Scientist: How does a nanobody grip a largely helical surface where arginines and glutamates lie beside leucines and valines? Covering the nonpolar groups can strip water from the charges, which then need partners.

Colleague: That is the problem at this site on 4-carboxymuconolactone decarboxylase from Pseudomonadota. The structures and binding changes here are all computed predictions, not observations.

Scientist: The target sequence is: MKDAMERGLAVFEQLRGAERARNMADSMTDGKFGASMAALSIDFVFGSVWAREGLDRRARSLVTLGILIALRQRDELKNHVRIALTNGLSMGEIEEVMIQASVYAGFPAAHTASNAAAEVLEALEIERGSAVNGR

The starting nanobody is: QVQLVESGGGLVQAGGSLRLSCGASGTILDFDAMGWYRQASGKQRELVASILSNGNTNYADSVKGRFTISRDNAKNTVYLQMNSLKPEDTAVYYCKAADVDGGTISKYWGQGTQVTVSS

This is the structural model for those sequences.
Amino acid sequence: MKDAMERGLAVFEQLRGAERARNMADSMTDGKFGASMAALSIDFVFGSVWAREGLDRRARSLVTLGILIALRQRDELKNHVRIALTNGLSMGEIEEVMIQASVYAGFPAAHTASNAAAEVLEALEIERGSAVNGR
Amino acid sequence: QVQLVESGGGLVQAGGSLRLSCGASGTILDFDAMGWYRQASGKQRELVASILSNGNTNYADSVKGRFTISRDNAKNTVYLQMNSLKPEDTAVYYCKAADVDGGTISKYWGQGTQVTVSS
Repeated sequence: MKDAMERGLAVFEQLRGAERARNMADSMTDGKFGASMAALSIDFVFGSVWAREGLDRRARSLVTLGILIALRQRDELKNHVRIALTNGLSMGEIEEVMIQASVYAGFPAAHTASNAAAEVLEALEIERGSAVNGR
Repeated sequence: QVQLVESGGGLVQAGGSLRLSCGASGTILDFDAMGWYRQASGKQRELVASILSNGNTNYADSVKGRFTISRDNAKNTVYLQMNSLKPEDTAVYYCKAADVDGGTISKYWGQGTQVTVSS
């Protein structure tokens, strides 16, 4: 039985959506290059780490954003800005993450991250007056 | 490719109601956001309402309390219920969808549906 695998697919769906979860489930078993990495991602990243109760998902997003800013992972940061919104972070809170990171990861890294986040927020129609901002 | 198709537009008297629908055809995607824009003759396109996949909504001040956006994830469809319509709501209404995947931001627009509100 793969309880972590089932849990991982459920968490992934909650974070990324049903169609992406179906595509991930298919790719884990299609025998192609990357199938093992997809299975490990679902089992470990989502089923064993993101599913843990010791830190809630909102807090996990804050930690993840900070790490991605420092590592200058622009594309993955965009994914996690989107995930952070799902986990309840407001536009203002995401902005504060960029400001906080400027002190410890350096201003250029934080500025690059801020520009990437702005692209996501604009595309998703997030504004300071939105319901998301009210948190 | 993804195509957004609007329906439900038409002519209605002031104070009346319309319900717009927008469905996606072609490749099925998890849209992170869907929404409605409008463009009145001689004006810039403006956001009317948007809804995120988690259900959070945003409305233009001019439509708050009169319009309601909703989505049916099973049908991959977004709706705009327009009540208490005014002549200034007359415009072409456009459906928009957006998604973020692997660092790529994709935006999709429909062709628009005319809404005309008569005095």

Numbering runs sequentially along each chain, without an antibody scheme. What does changing the binder's Val100 to Trp do in CDR3?

Colleague: It is expected to hurt badly. Valine nestles against target Lys78, Arg82 and Val120, while its backbone hydrogen-bonds to Arg20. With tryptophan, no reliable binding arrangement emerges, probably because the ring is too large.

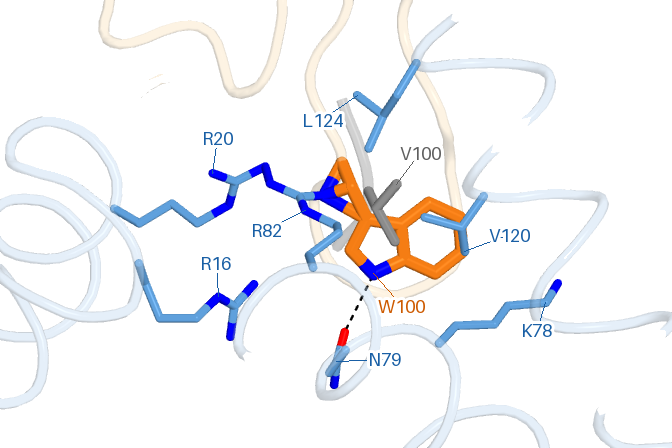
Binder Val100 to Trp near target Lys78, Arg82 and Val120, with the old side chain gray, the new one orange and target residues blue. Only one of the repeated predictions is pictured each time, with dashes for its possible hydrogen bonds; the description keeps to bonds found in a majority of the models.

Scientist: And Ser53 to Asp, in CDR2?

Colleague: It scores about level with the start, so serine stays. A hydrogen bond to target Arg82 becomes a salt bridge, whose benefit may be cancelled by the cost of dehydrating the charges.

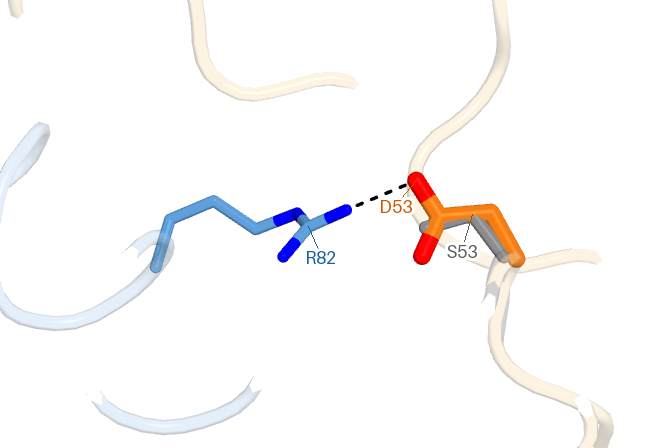
Binder Ser53 to Asp beside target Arg82.

Scientist: What about Asp30 to Asn, in CDR1?

Colleague: The modelled interaction gets weaker. Aspartate lies against target Gly17, Glu19 and Arg20 and hydrogen-bonds to the backbone of Ala18 through Arg20. Asparagine keeps only contact with Glu19. A helix begins here, and its exposed backbone NH groups plausibly prefer a carboxylate.

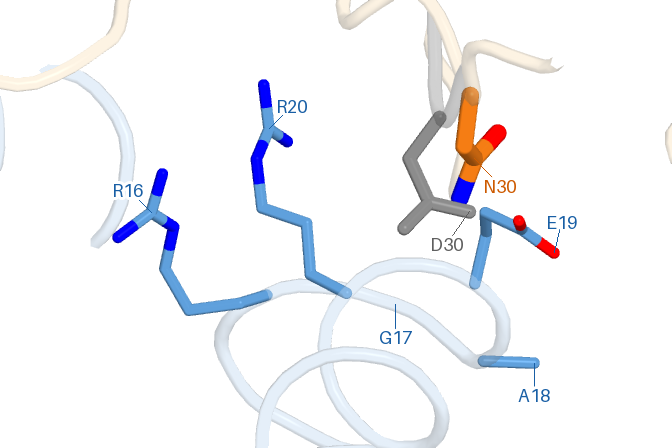
Binder Asp30 to Asn beside target Arg16 through Arg20.

Scientist: How does Asp99 to Ala fare in CDR3?

Colleague: It is predicted to improve binding, giving the best design so far. Alanine gives up a salt bridge and only grazes target Arg20, while binder Val100 gains contact with target Leu124 and binder Gly103 loses a backbone hydrogen bond to target Lys78. The binder's Asp32 and Asp101 already pair with Arg20, so another acid may be surplus.

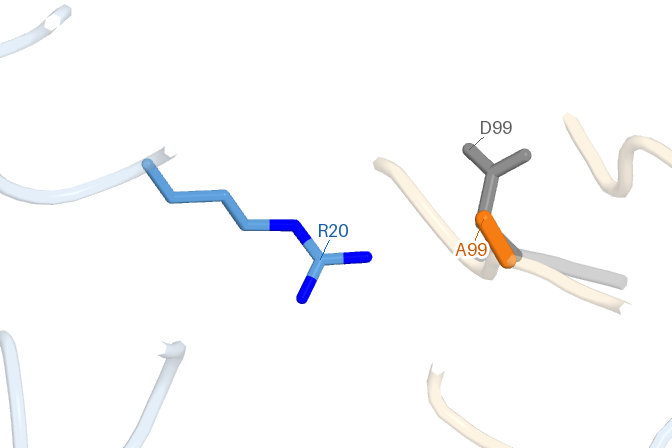
Binder Asp99 to Ala beside target Arg20.

Scientist: With Ala99 in place, what does Ser53 to Tyr do?

Colleague: It is expected to help, and it is kept. Serine has no stable partner in this design, whereas tyrosine rests on target Gly17 and hydrogen-bonds to the Ala18 backbone. Its longer reach probably lets it use the surface that glycine leaves open.

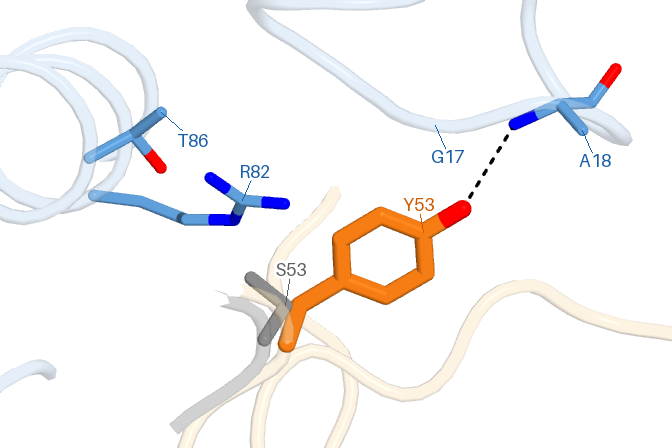
Binder Ser53 to Tyr near target Gly17, Ala18 and Arg82.

Scientist: And Gly103 to Trp, in CDR3?

Colleague: That scores far below the best design so far. Glycine skims target Asp75 and Lys78, and tryptophan presses against Asp75. These contacts don't explain the drop, though the loop may need glycine's flexibility.

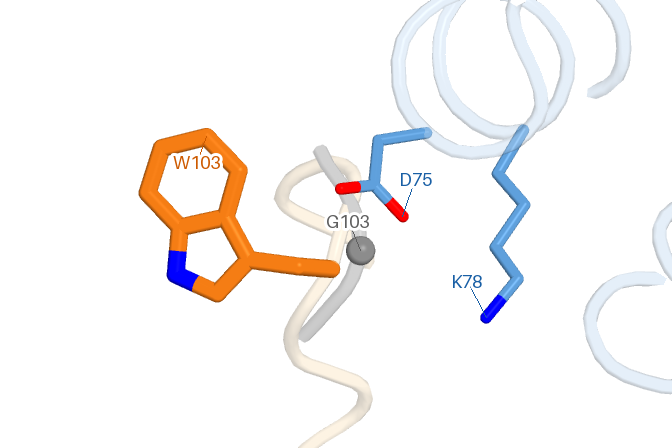
Binder Gly103 to Trp near target Asp75 and Lys78.

Scientist: Farther along CDR3, what about Lys107 to Leu?

Colleague: Predicted binding is essentially unchanged, and lysine stays. It leans on target Ala123, which leucine only brushes, so that contact seems to matter little.

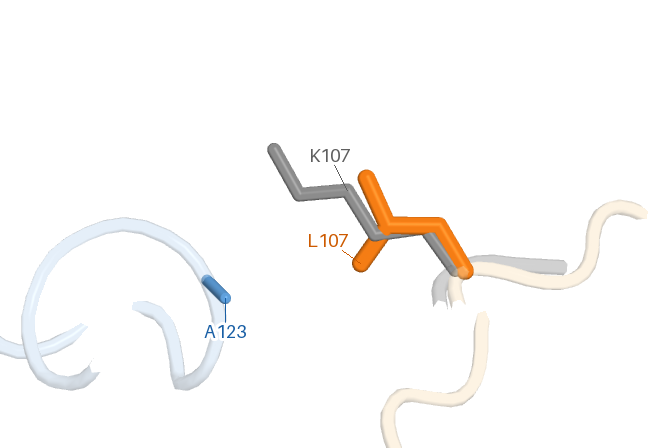
Binder Lys107 to Leu beside target Ala123.

Scientist: What happens with Ser50 to Lys, in CDR2?

Colleague: It is predicted to impair binding severely. Serine sits against target Glu125, but the lysine design cannot be placed with confidence. Although the charges are complementary, there may be no room for a long side chain.

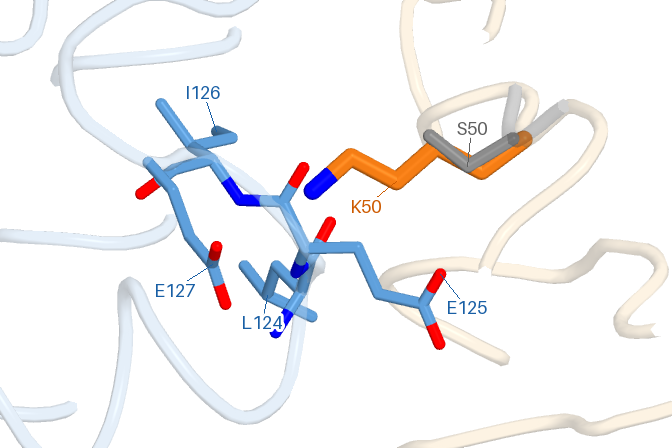
Binder Ser50 to Lys, overlaid on the earlier design's pose, near target Leu124 through Glu127.

Scientist: Suppose Asp32 to Glu in CDR1, Leu52 to Val in CDR2 and Ala99 to Arg come together?

Colleague: The modelled interaction gets much weaker. Beforehand, Asp32 forms salt bridges with target Arg20 and Arg82, Leu52 touches target Ile126, and Ala99 grazes Arg20. Afterward, the complex has no dependable geometry. The new arginine might repel Arg20, but the substitutions' effects can't be separated.

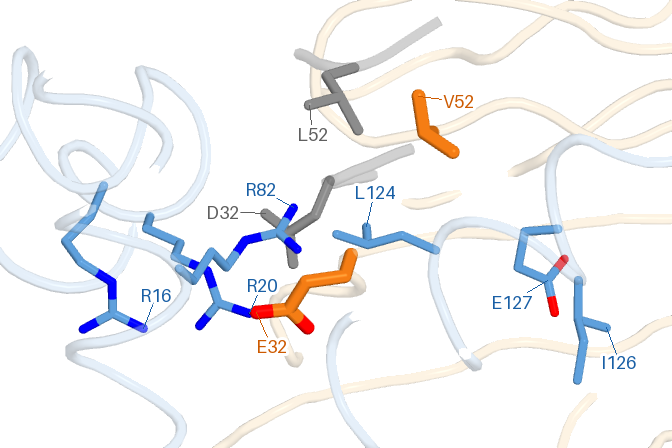
Binder Asp32 to Glu and Leu52 to Val near target Arg20, Arg82 and Ile126.

Scientist: And Tyr53 to Gly?

Colleague: That is expected to hurt, so tyrosine remains. The contacts with target Gly17 and Ala18 vanish with nothing lasting in their place, supporting the idea that reach matters here.

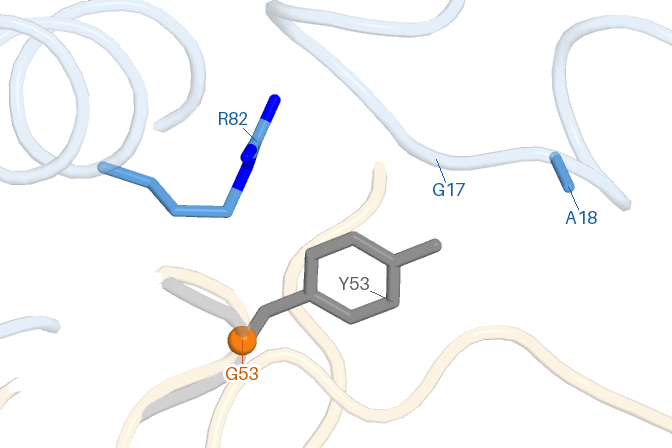
Binder Tyr53 to Gly near target Gly17, Ala18 and Arg82.

Scientist: What about combining Ala33 to Gly in CDR1, Leu52 to Phe and Lys107 to Leu?

Colleague: This scores above the best design so far, and all three carry forward. Phe52 trades target Ile126 for a broader patch of Arg82, Leu85, Thr86 and Leu124. Gly33 nearly loses contact with Leu124, perhaps making room for the ring. Leu107 rests on target Ala123 as lysine does, and binder Lys96 gains a hydrogen bond to that alanine's backbone, while Tyr53 loses its bond to target Ala18. The ring's packing is a plausible cause, but no design isolates it.

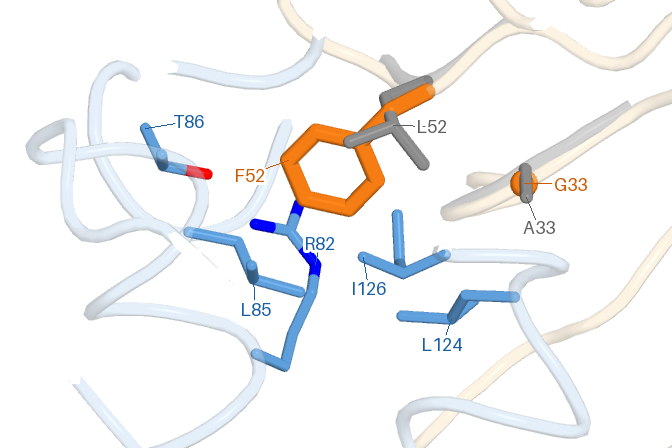
Binder Leu52 to Phe and Ala33 to Gly near target Arg82, Leu85, Thr86 and Leu124.

Scientist: In CDR3, how do Asp101 to Tyr, Gly102 to Thr and Gly103 to Glu fare together?

Colleague: They are predicted to impair binding greatly. Position 101 loses salt bridges to target Arg16 and Arg20, leaving tyrosine just brushing Arg20. Position 102 exchanges a backbone hydrogen bond to target Asn79 for contact with Asp75, and Glu103, like glycine, hardly reaches target Asp75 or Lys78. Lost charge pairing and a stiffer loop could both contribute.

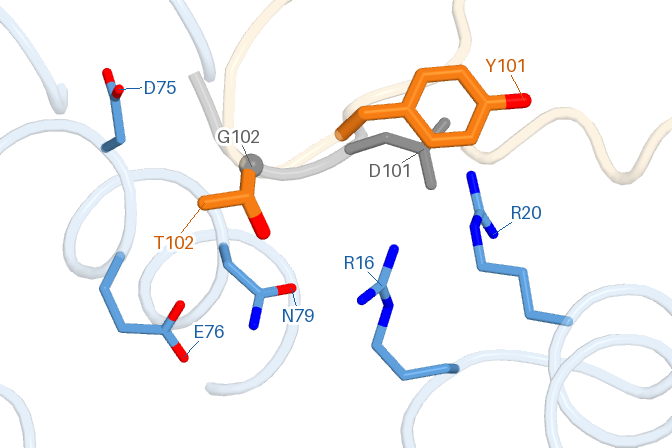
Binder Asp101 to Tyr and Gly102 to Thr near target Arg16, Arg20, Asp75 and Asn79.

Scientist: What does Asp32 to Glu do alone?

Colleague: It scores far below the best design so far. Glutamate keeps the salt bridges to target Arg20 and Arg82 and adds contact with Leu124, though binder Lys96 loses its bond to target Ala123. The contacts don't readily explain so large a loss; the extra length may strain the fit.

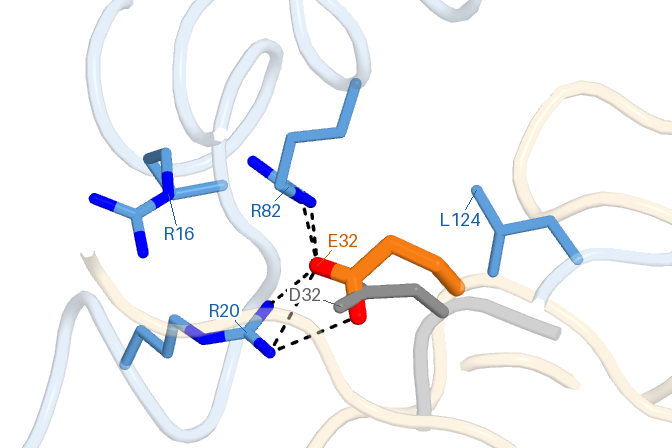
Binder Asp32 to Glu near target Arg20, Arg82 and Leu124.

Scientist: And Asp32 to Asn?

Colleague: This substitution is expected to hurt greatly. The neutral amide cannot form those salt bridges, and no convincing complex appears. Taken with glutamate, it suggests that both charge and length matter.

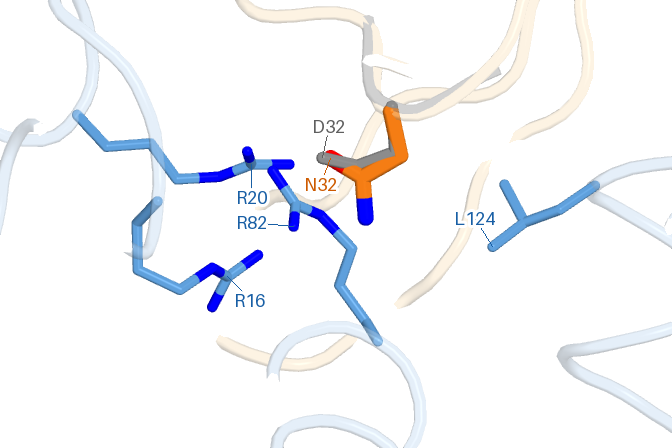
Binder Asp32 to Asn, overlaid on the earlier design's pose, near target Arg20 and Arg82.

Scientist: How about Asp30 to Tyr?

Colleague: The modelled interaction weakens. Tyrosine still touches target Glu19 and Arg20 but loses Gly17 and the hydrogen bonds to the helix backbone. Binder Tyr53 regains its bond to target Ala18, apparently without making up the difference.

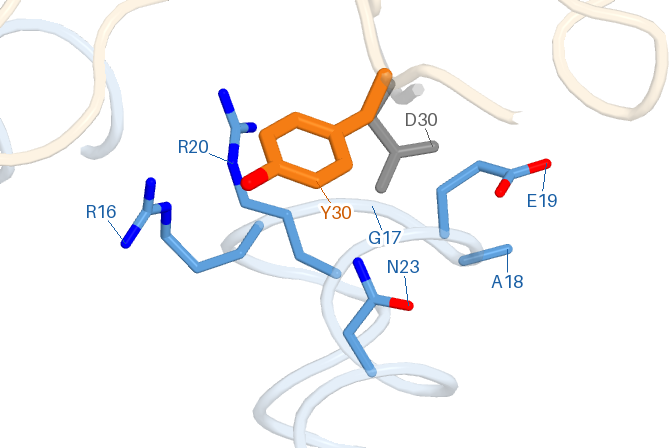
Binder Asp30 to Tyr beside target Gly17 through Arg20.

Scientist: And Asp30 to Ser?

Colleague: It scores below the best design so far. Serine contacts target Glu19 and Arg20, and its own backbone bonds to Arg20, but aspartate's bonds to the target backbone are gone. A hydroxyl seems a poorer cap for this helix.

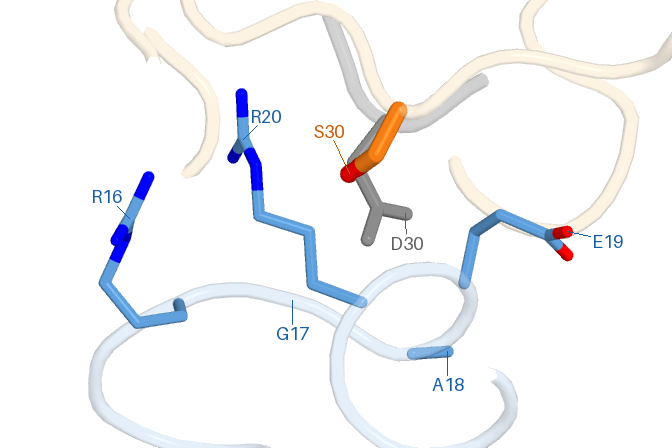
Binder Asp30 to Ser beside target Gly17 through Arg20.

Scientist: What about Leu29 to His in CDR1, with Val100 to Trp and Leu107 to Arg?

Colleague: Together they are predicted to impair binding sharply. Leu29 only grazes target Glu19 and Leu107 touches target Ala123, while Val100 fits among target Lys78, Arg82, Val120 and Leu124. The new design finds no trustworthy placement. Trp100 is the likeliest cause, given its effect alone, though the others may contribute.

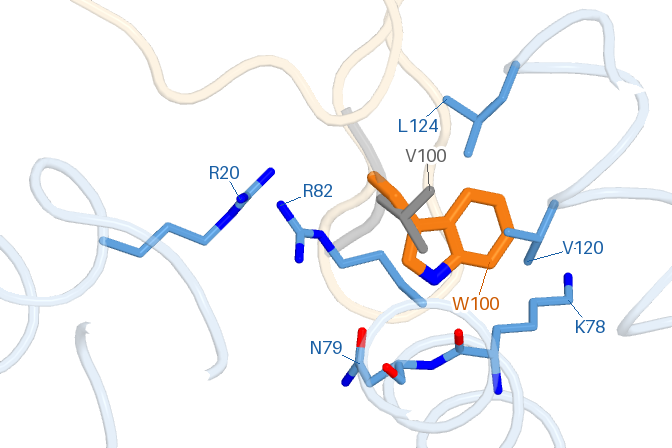
Binder Val100 to Trp near target Lys78, Arg82, Val120 and Leu124.

Scientist: Which design comes out best overall?

Colleague: The one carrying Ala33 to Gly, Leu52 to Phe, Ser53 to Tyr, Asp99 to Ala and Lys107 to Leu. It scores far above the start, with a confidently predicted interface.

Its sequence is: QVQLVESGGGLVQAGGSLRLSCGASGTILDFDGMGWYRQASGKQRELVASIFYNGNTNYADSVKGRFTISRDNAKNTVYLQMNSLKPEDTAVYYCKAAAVDGGTISLYWGQGTQVTVSS

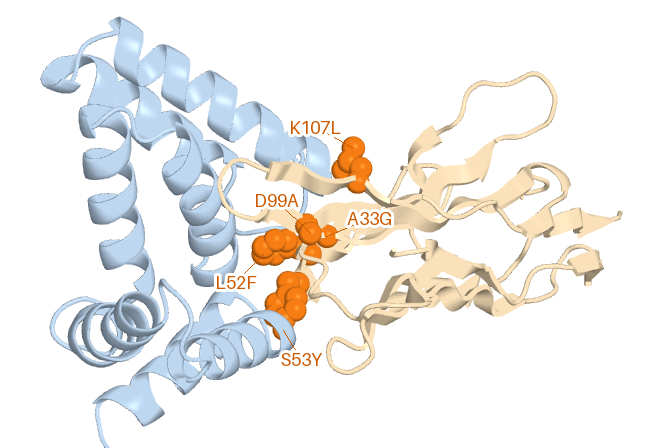
The whole final complex, with the target pale blue, the binder pale orange and side chains that differ from the start as orange spheres.

Scientist: So what does this target want from a binder?

Colleague: The predictions favor precisely placed aspartates: Asp30 against the backbone where a target helix begins, and Asp32 between target Arg20 and Arg82. Binder Asp101 also pairs with target Arg16 and Arg20, though its contribution isn't isolated. They favor compact, nonpolar Val100, a tyrosine at 53 reaching target Gly17 and, as part of a combination, Phe52 on the target's Leu85 and Leu124 patch. Binder Tyr37 and Lys96 hold target Glu125, but neither is varied.

They disfavor bulky replacements at binder positions 50, 100 and 103, and even conservative substitutions of Asp30 or Asp32. Nor is every salt bridge worth having: aspartate offers no predicted gain at 53, and alanine scores above it at 99.